# A nanobody against a stress-response A/B barrel protein

## The target surface and the starting interface

The binder covers a mostly helical surface on its target, a stress-response A/B barrel domain-containing protein from Pseudomonadota. At one end, a leucine lies among glutamine, asparagine and aspartate side chains. Toward the other, glycine, alanine and valine form a largely nonpolar stretch beside a lysine and a strand. The binder is a nanobody (VHH) of 117 residues. All structures and outcomes here are computed rather than measured, so every effect on binding is a prediction.

Target sequence: MIRHVVLIRFRSDMSEAQISAIFNELHELEGRLPGLRAITSGRSKSPEKMERGYMHGFVADFDDWDALQAYQDDLQHQNVGAKLVASAESGKEGILCFDIEVIDRAD

Starting binder sequence: EVQLVESGGGLVQTGGSLRLSCTASGSISIFDFMGWYRQVPGTQYELVAGINSKGNTLYEDSVKGRFTISRDNAKNTLYLQMNSLKPEDTGMYYCAGFSAREFSLSWGQGTQVTVSS

Structure prediction before any mutation:
Amino acid sequence: MIRHVVLIRFRSDMSEAQISAIFNELHELEGRLPGLRAITSGRSKSPEKMERGYMHGFVADFDDWDALQAYQDDLQHQNVGAKLVASAESGKEGILCFDIEVIDRAD
Amino acid sequence: EVQLVESGGGLVQTGGSLRLSCTASGSISIFDFMGWYRQVPGTQYELVAGINSKGNTLYEDSVKGRFTISRDNAKNTLYLQMNSLKPEDTGMYYCAGFSAREFSLSWGQGTQVTVSS
Repeated sequence: MIRHVVLIRFRSDMSEAQISAIFNELHELEGRLPGLRAITSGRSKSPEKMERGYMHGFVADFDDWDALQAYQDDLQHQNVGAKLVASAESGKEGILCFDIEVIDRAD
Repeated sequence: EVQLVESGGGLVQTGGSLRLSCTASGSISIFDFMGWYRQVPGTQYELVAGINSKGNTLYEDSVKGRFTISRDNAKNTLYLQMNSLKPEDTGMYYCAGFSAREFSLSWGQGTQVTVSS
């Protein structure tokens, strides 16, 4: 399983309602793209306060790297990607992407 | 740095047609997604039509069947054919290109479309 983690520093002129609307567009991909398992999104409420300004993010889980590639090639996702870059503080410098292959650990 | 310049806007009567062009200073093949956006007074930019590098298109519901987006990579140009124009289509129209590889978004300066009743 591939876990795609995206953290965003949104511009200060972006409201929580506007940010939620962007994440709702991402959630519309659930059930539409083969191999996309789930998307979760939100604002940090960490008591540790170590976000470094990346106060919002989402996690998308994929069956494999091919599913992640299909997501990256999807027109609706590309439209949302453009919105994210337009809404980020300092453009791409306000976006962190982190992809991991999830390691199965015995309980 | 790729620059985008829009043209083809103007004043037209209801039911008329316009063709918008967006010419790039370099290759548009660097863009995974290109779109036409419009700004309605008092609102954010909204996507009117989008097209990706594979030729798949996306249209806002209010323009489906009336507008056609296309791209010509050889001419480094994005087009918007606007038919059956209505007063509510009035606005400033912007061309934009998104590169996922660069996480970058390039915008044009806009072209005004005004539809009179």

Numbering runs sequentially along each chain and follows no antibody scheme. In the starting model, F33 in the binder's CDR1 loop rests against target L75, Q78 and N79. In CDR2, binder N52 touches target L75 and hydrogen-bonds to Q78, binder K54 forms a salt bridge with target D73, and binder L58 meets target L75 and N79. In CDR3, binder F98 covers target G81, A82 and V85, binder F103 reaches target V85, K92 and C97, and binder L105 sits on target A86.

Each candidate carries one or two substitutions and is compared with its parent, the best design up to that point.

## CDR1 and the polar end of the site

In this model, F33Y appears to leave the binder worse at binding the target. The tyrosine keeps the contacts with target L75, Q78 and N79, reaches A82 and hydrogen-bonds to N79. Binder Y37 also gains a hydrogen bond to target N79. These added contacts do not explain the loss, although the cost of removing water from a partly buried hydroxyl may outweigh them. The starting design remains the parent.

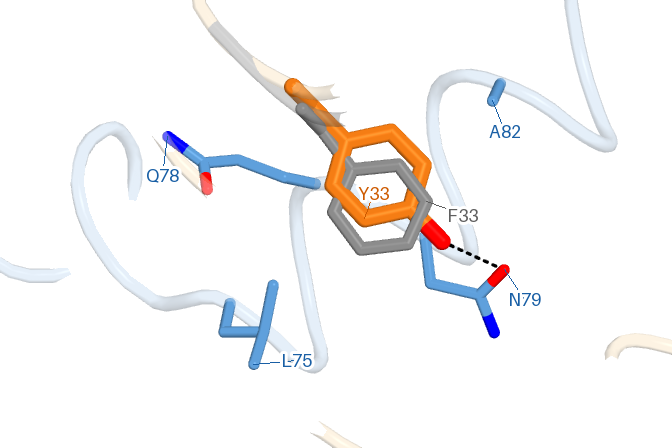
F33Y is shown with the old side chain in gray, the new one in orange, and target L75, Q78, N79 and A82 in blue. Dashes in these pictures mark polar contacts in a single prediction; the discussion ignores those that don't recur across predictions.

If N56E/A100V is tested, it is predicted to come out ahead of the parent. In CDR3, A100 has no stable contact, whereas the larger valine reaches target Q72. In CDR2, N56 only grazes target L75, and the glutamate grazes both L75 and D73. Binder F98 gains contact with target Q78, while binder K54 loses its packing and salt bridge with target D73. The new CDR3 packing may outweigh that loss, but neither substitution can be credited alone. Both are carried forward.

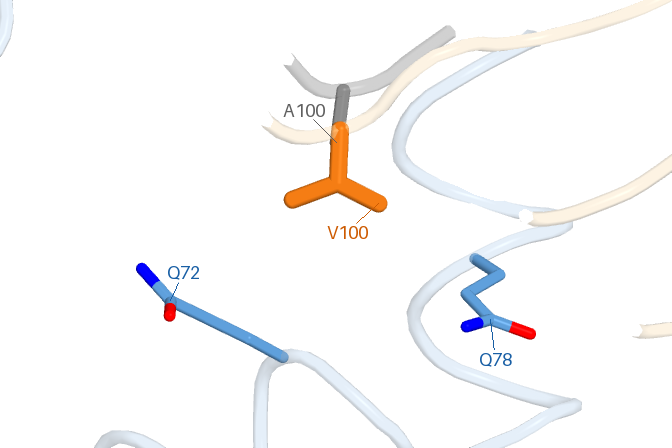
A100V is shown beside target Q72 and Q78.

With F33T in place, the binder is expected to bind the target far worse. The parent's ring spans target L75, Q78 and N79, but the threonine candidate yields no reliable bound structure, so its contacts cannot be compared. A short, polar side chain plausibly cannot cover the same stretch of helix. F33 stays.

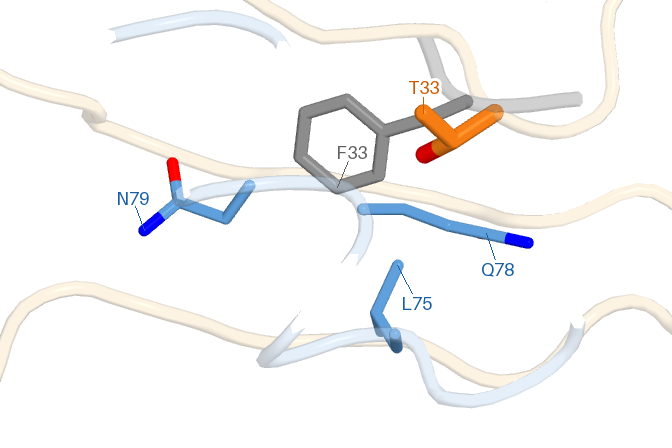
F33T is shown with target L75, Q78 and N79.

## CDR3 along the helices and strand

With F103Y, predicted binding stays about where it is. In the current parent, binder F103 lies against target V85 and I95, and the tyrosine keeps V85 while exchanging I95 for C97. The hydroxyl seems to be accommodated without adding anything useful, and the substitution is not kept.

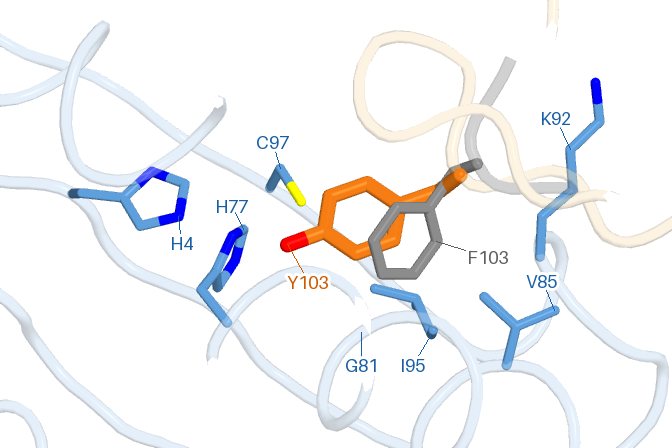
F103Y is shown among target residues including V85, K92, I95 and C97.

V100L appears in the model to leave the binder no better or worse at binding. Leucine meets target Q72 as valine does, while binder F98 loses its contact with target Q78. Either aliphatic side chain can apparently lie against the glutamine, with no benefit from the extra length. The parent keeps V100.

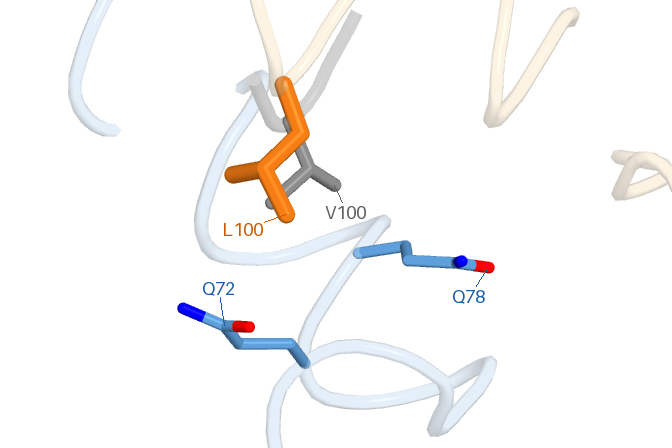
V100L is shown next to target Q72 and Q78.

If tested, V100Y/L105W is expected to fall far behind the parent. Binder V100 contacts target Q72 in the parent, and binder L105 lies over target V85 and A86. With large aromatic residues at both CDR3 positions, the binder cannot be placed on the target with confidence. Crowding is a reasonable inference, though either substitution or both could be responsible. Neither is retained.

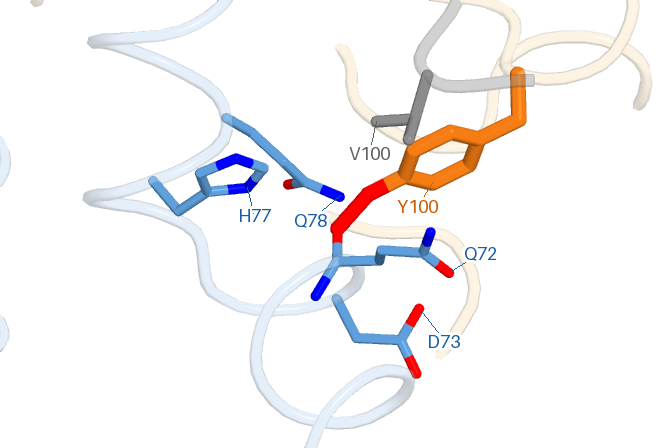
V100Y is shown with target Q72, D73, H77 and Q78.

With E56F/V100N in place, the modeled binder plausibly binds worse. The phenylalanine settles against target L75, which the glutamate only brushes. The asparagine replaces valine's packing against target Q72 with a hydrogen bond to that residue's backbone. Binder K54 regains its packing and salt bridge with target D73, and binder F98 loses target Q78. Polar bonds compete with water and may not repay the lost packing, but the two substitutions cannot be separated here. The parent is unchanged.

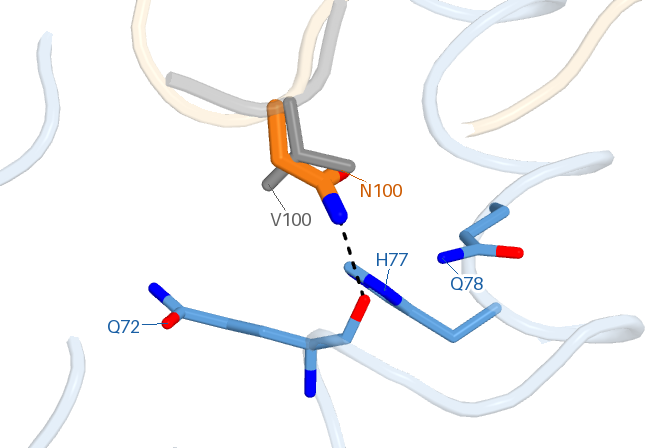
V100N is shown near target Q72, H77 and Q78.

With F103L, predicted binding goes up. The phenylalanine contacts target V85 and I95, whereas the leucine contacts V85 and K92. Lysine offers a run of methylene groups beneath its charge, so both partners suit a nonpolar side chain. Leucine may fit this surface more easily than the rigid ring of phenylalanine or tyrosine. The candidate, carrying N56E/A100V/F103L, becomes the parent.

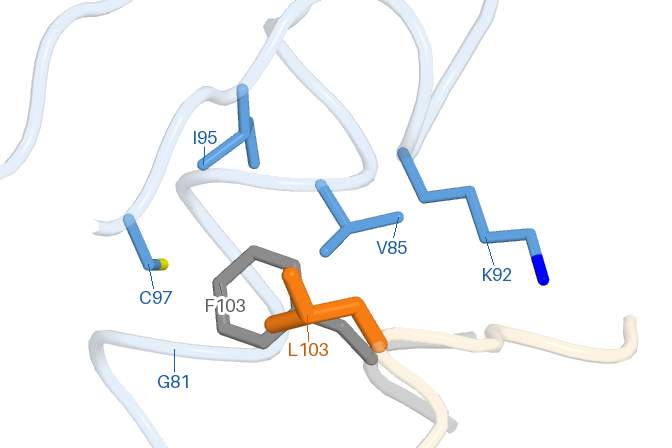
F103L is shown with target G81, V85, K92, I95 and C97.

## CDR1 and the nonpolar contacts of the other loops

In this model, F33V appears to leave the binder far worse at binding. Valine keeps only target Q78 from the ring's contacts with L75, Q78 and N79. Binder N52 also loses its hydrogen bond to target Q78, although framework L47 of the binder gains contact with target N79. Nonpolar character alone seems insufficient at this position, where the ring may also help hold CDR2 in register. The substitution is dropped.

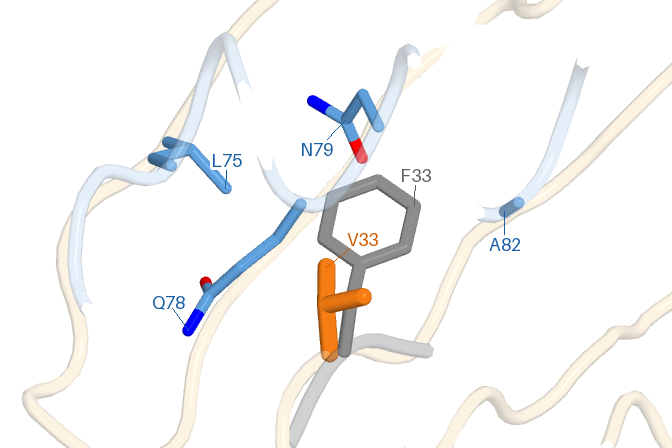
F33V is shown beside target L75, Q78, N79 and A82.

If S29L is tested, the prediction is that it comes out level with the parent. Neither serine nor leucine at this CDR1 position makes a lasting contact with the target, so the added nonpolar surface probably has nothing to cover. S29 is retained.

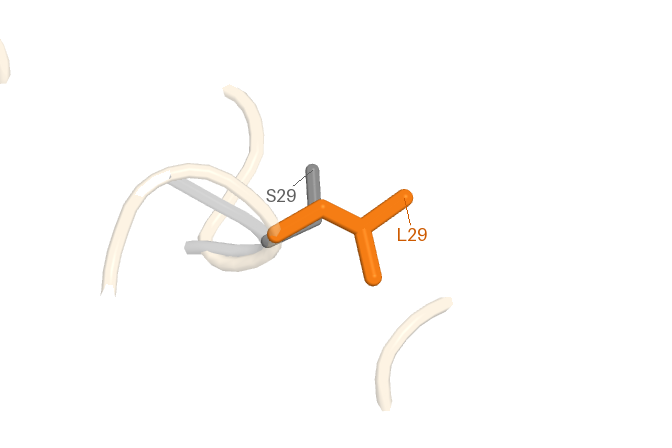
S29L is shown with no target residue close enough to draw.

With F33Y in place, this time in the current parent, the binder is predicted to bind worse. As before, the tyrosine keeps target L75, Q78 and N79, adds A82 and hydrogen-bonds to N79. The same outcome in two backgrounds suggests that the hydroxyl itself carries a cost that the contacts do not reveal. F33 again stays.

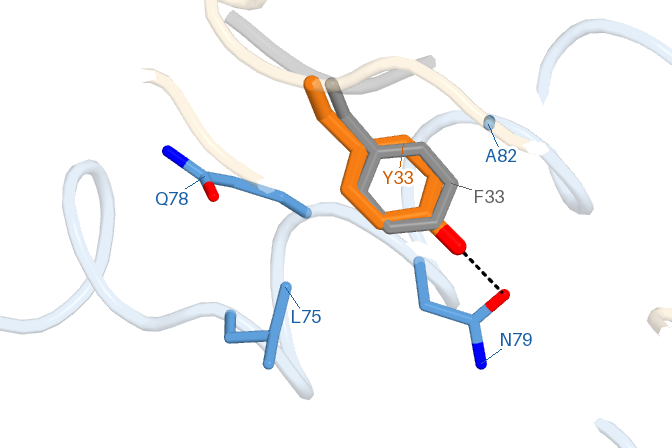
F33Y is shown against target L75, Q78, N79 and A82.

With V100A/L103F, computed binding goes down. Both CDR3 positions return to their starting residues, leaving only N56E. The alanine loses valine's contact with target Q72. The phenylalanine meets target K92, I95 and C97 but gives up V85, which leucine touches. The result agrees with the earlier gain from F103L, although it does not isolate the contribution of binder position 100. The parent keeps V100 and L103.

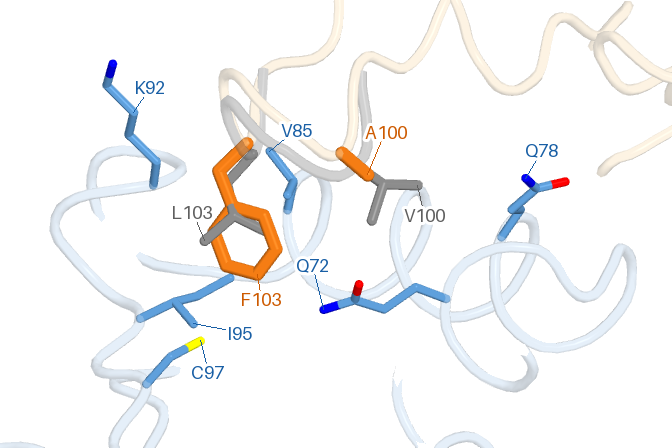
V100A/L103F is shown with target Q72, Q78, V85, K92, I95 and C97.

L58V/L103S appears to leave the modeled binder worse at binding the target. In CDR2, valine preserves leucine's contact with target L75. In CDR3, serine only skims target V85 and K92, where leucine packs against them. The small, polar serine is therefore the likelier cause, but a contribution from L58V cannot be excluded. The pair is set aside.

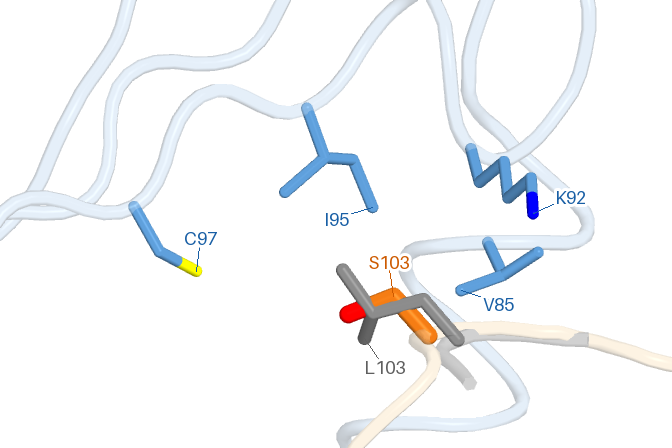
L103S is shown near target V85, K92, I95 and C97.

If tested, F33H is expected to come out far behind the parent. The contacts of F33 with target L75, Q78 and N79 give way to a model with no dependable binding arrangement. Histidine is flat and aromatic, but smaller and more polar than phenylalanine. Together with the tyrosine, threonine and valine candidates, this suggests that the position needs both a broad side chain and a wholly nonpolar one. The parent stands.

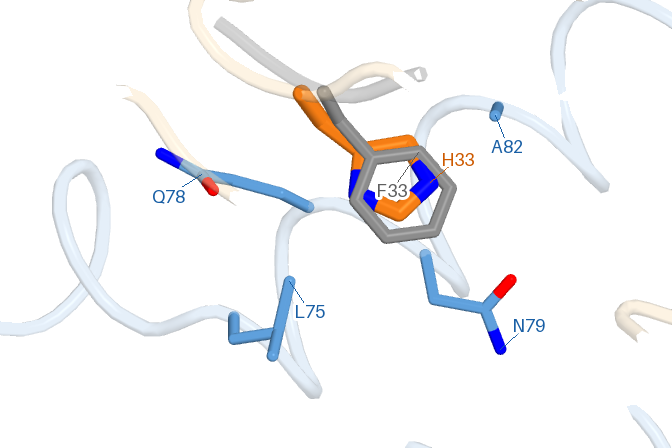
F33H is shown alongside target L75, Q78, N79 and A82.

## Loop positions around the aromatic contacts

With S99R in place, the binder is predicted to bind the target better. This CDR3 position lies between binder F98 and V100, yet neither serine nor arginine holds a stable contact with the target, so the contacts do not explain the gain. An effect on loop conformation or overall charge is possible. S99R joins the parent.

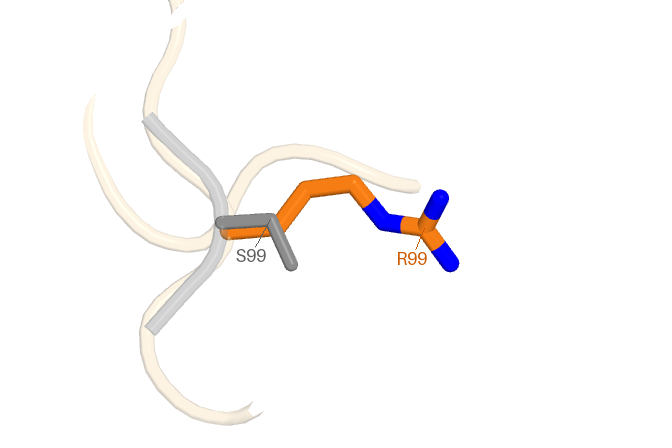
S99R is shown without target residues, as none lies near enough to draw.

With D32P/R101L, predicted binding drops sharply. In CDR1, proline grazes target Q78 much as aspartate does. In CDR3, arginine lightly touches target Q69 and Q72, and leucine only Q72. The larger changes occur elsewhere, as binder N52 loses its hydrogen bond to target Q78 and binder V100 no longer rests on target Q72. Proline may constrain the backbone next to binder F33, or the arginine may help support CDR3, and this candidate cannot distinguish the two. Neither substitution is kept.

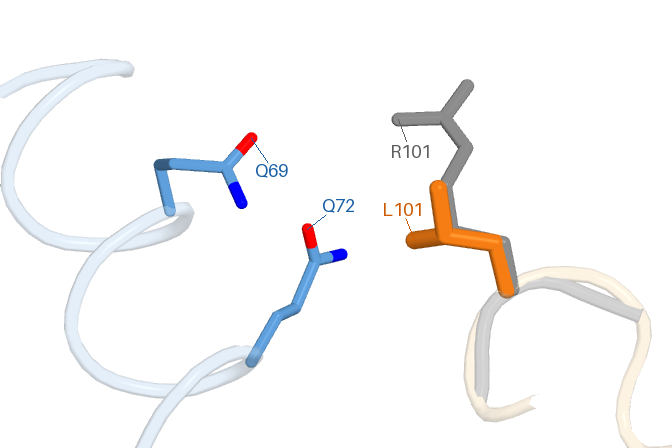
R101L is shown with target Q69 and Q72.

In this model, L58I appears to make binding neither better nor worse. Isoleucine lies against target L75 just as leucine does. The two side chains share their size and nonpolar character, and this CDR2 contact seems indifferent to where the chain branches. L58 remains.

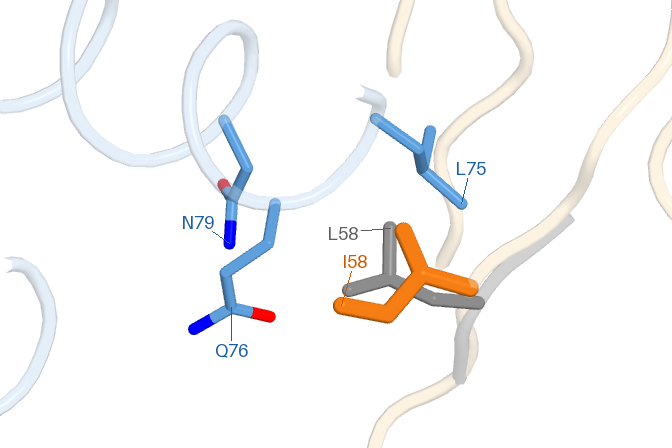
L58I is shown beside target L75, Q76 and N79.

If L105R is tested, it is predicted to land far behind the parent. Binder L105 now covers target A82, V85 and A86, of which arginine retains only A86. These nonpolar side chains offer no partner for a charged group, so the substitution probably sacrifices hydrophobic packing without compensation. The leucine is kept.

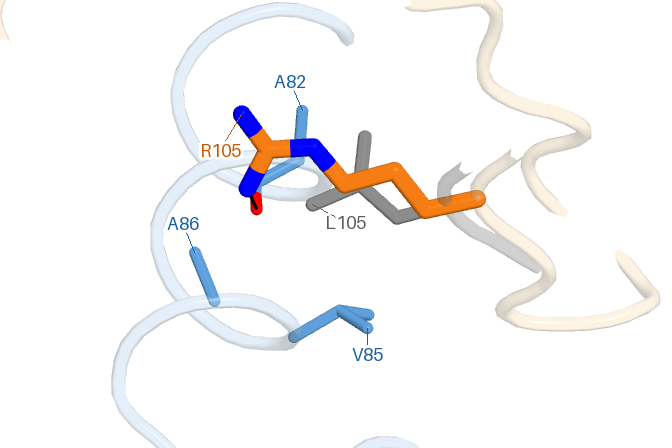
L105R is shown with target A82, V85 and A86.

With E102Q in place, the modeled binder plausibly binds the target about the same. Glutamate and glutamine at this CDR3 position both make only glancing contact with target K92. Removing the negative charge has little effect, which suggests that any attraction to the lysine contributes little. The parent keeps E102.

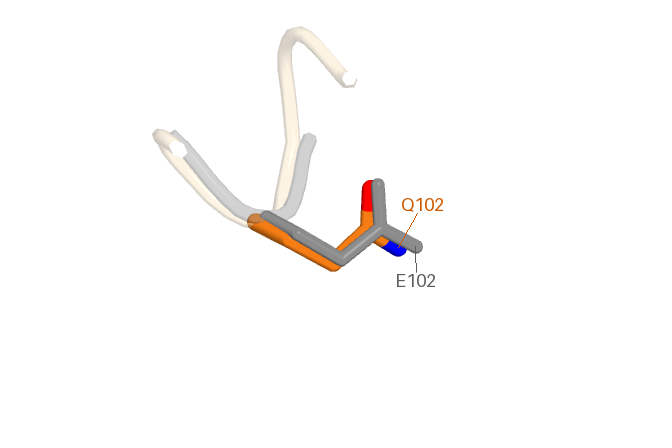
E102Q is shown with no target residue within drawing range.

## The complete interface

The best design overall carries N56E/S99R/A100V/F103L and is predicted to bind far better than the starting design.

Final binder sequence: EVQLVESGGGLVQTGGSLRLSCTASGSISIFDFMGWYRQVPGTQYELVAGINSKGETLYEDSVKGRFTISRDNAKNTLYLQMNSLKPEDTGMYYCAGFRVRELSLSWGQGTQVTVSS

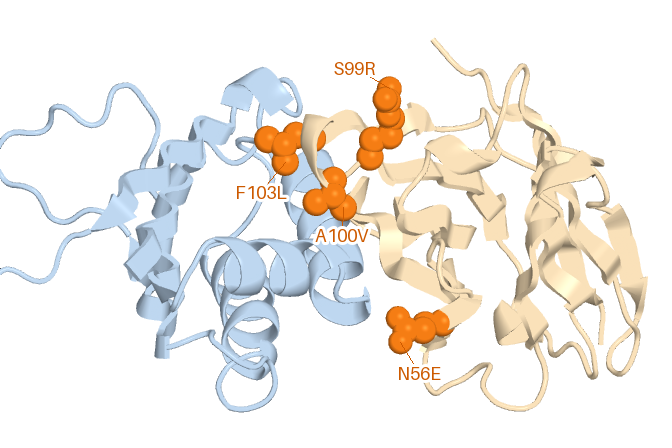
The whole final complex is shown with the target in pale blue, the binder in pale orange, and the side chains that differ from the start as orange spheres.

This interface is modeled with confidence. Binder F33, N52 and L58 gather around target L75, and N52 keeps its hydrogen bond to target Q78. Binder V100 contacts target Q72 and Q78. Binder F98, L103 and L105 converge on target V85, with L103 now also meeting target I95. In the binder framework, T43 and Q44 hydrogen-bond to target D13 and Q18, respectively.

The predictions favor nonpolar side chains of well-matched size around target L75 and V85. Binder position 33 is best served by phenylalanine. Leucine is preferred over phenylalanine at binder position 103, and strongly over arginine at 105. Valine and leucine serve about equally at binder position 100, as do leucine and isoleucine at 58. Arginine is favored over serine at binder position 99 despite having no steady partner. Binder N52 and F98 contact the target in both the starting and final models, but no candidate tests them.

The predictions argue against smaller or more polar residues at binder position 33 and against placing a positive charge over target A82, V85 and A86. With less certainty about which substitution is responsible, they also disfavor bulky aromatics at binder positions 100 and 105 together, serine at 103 alongside L58V, and D32P combined with R101L. On this surface, they favor preserving close nonpolar packing over adding hydrogen bonds or salt bridges.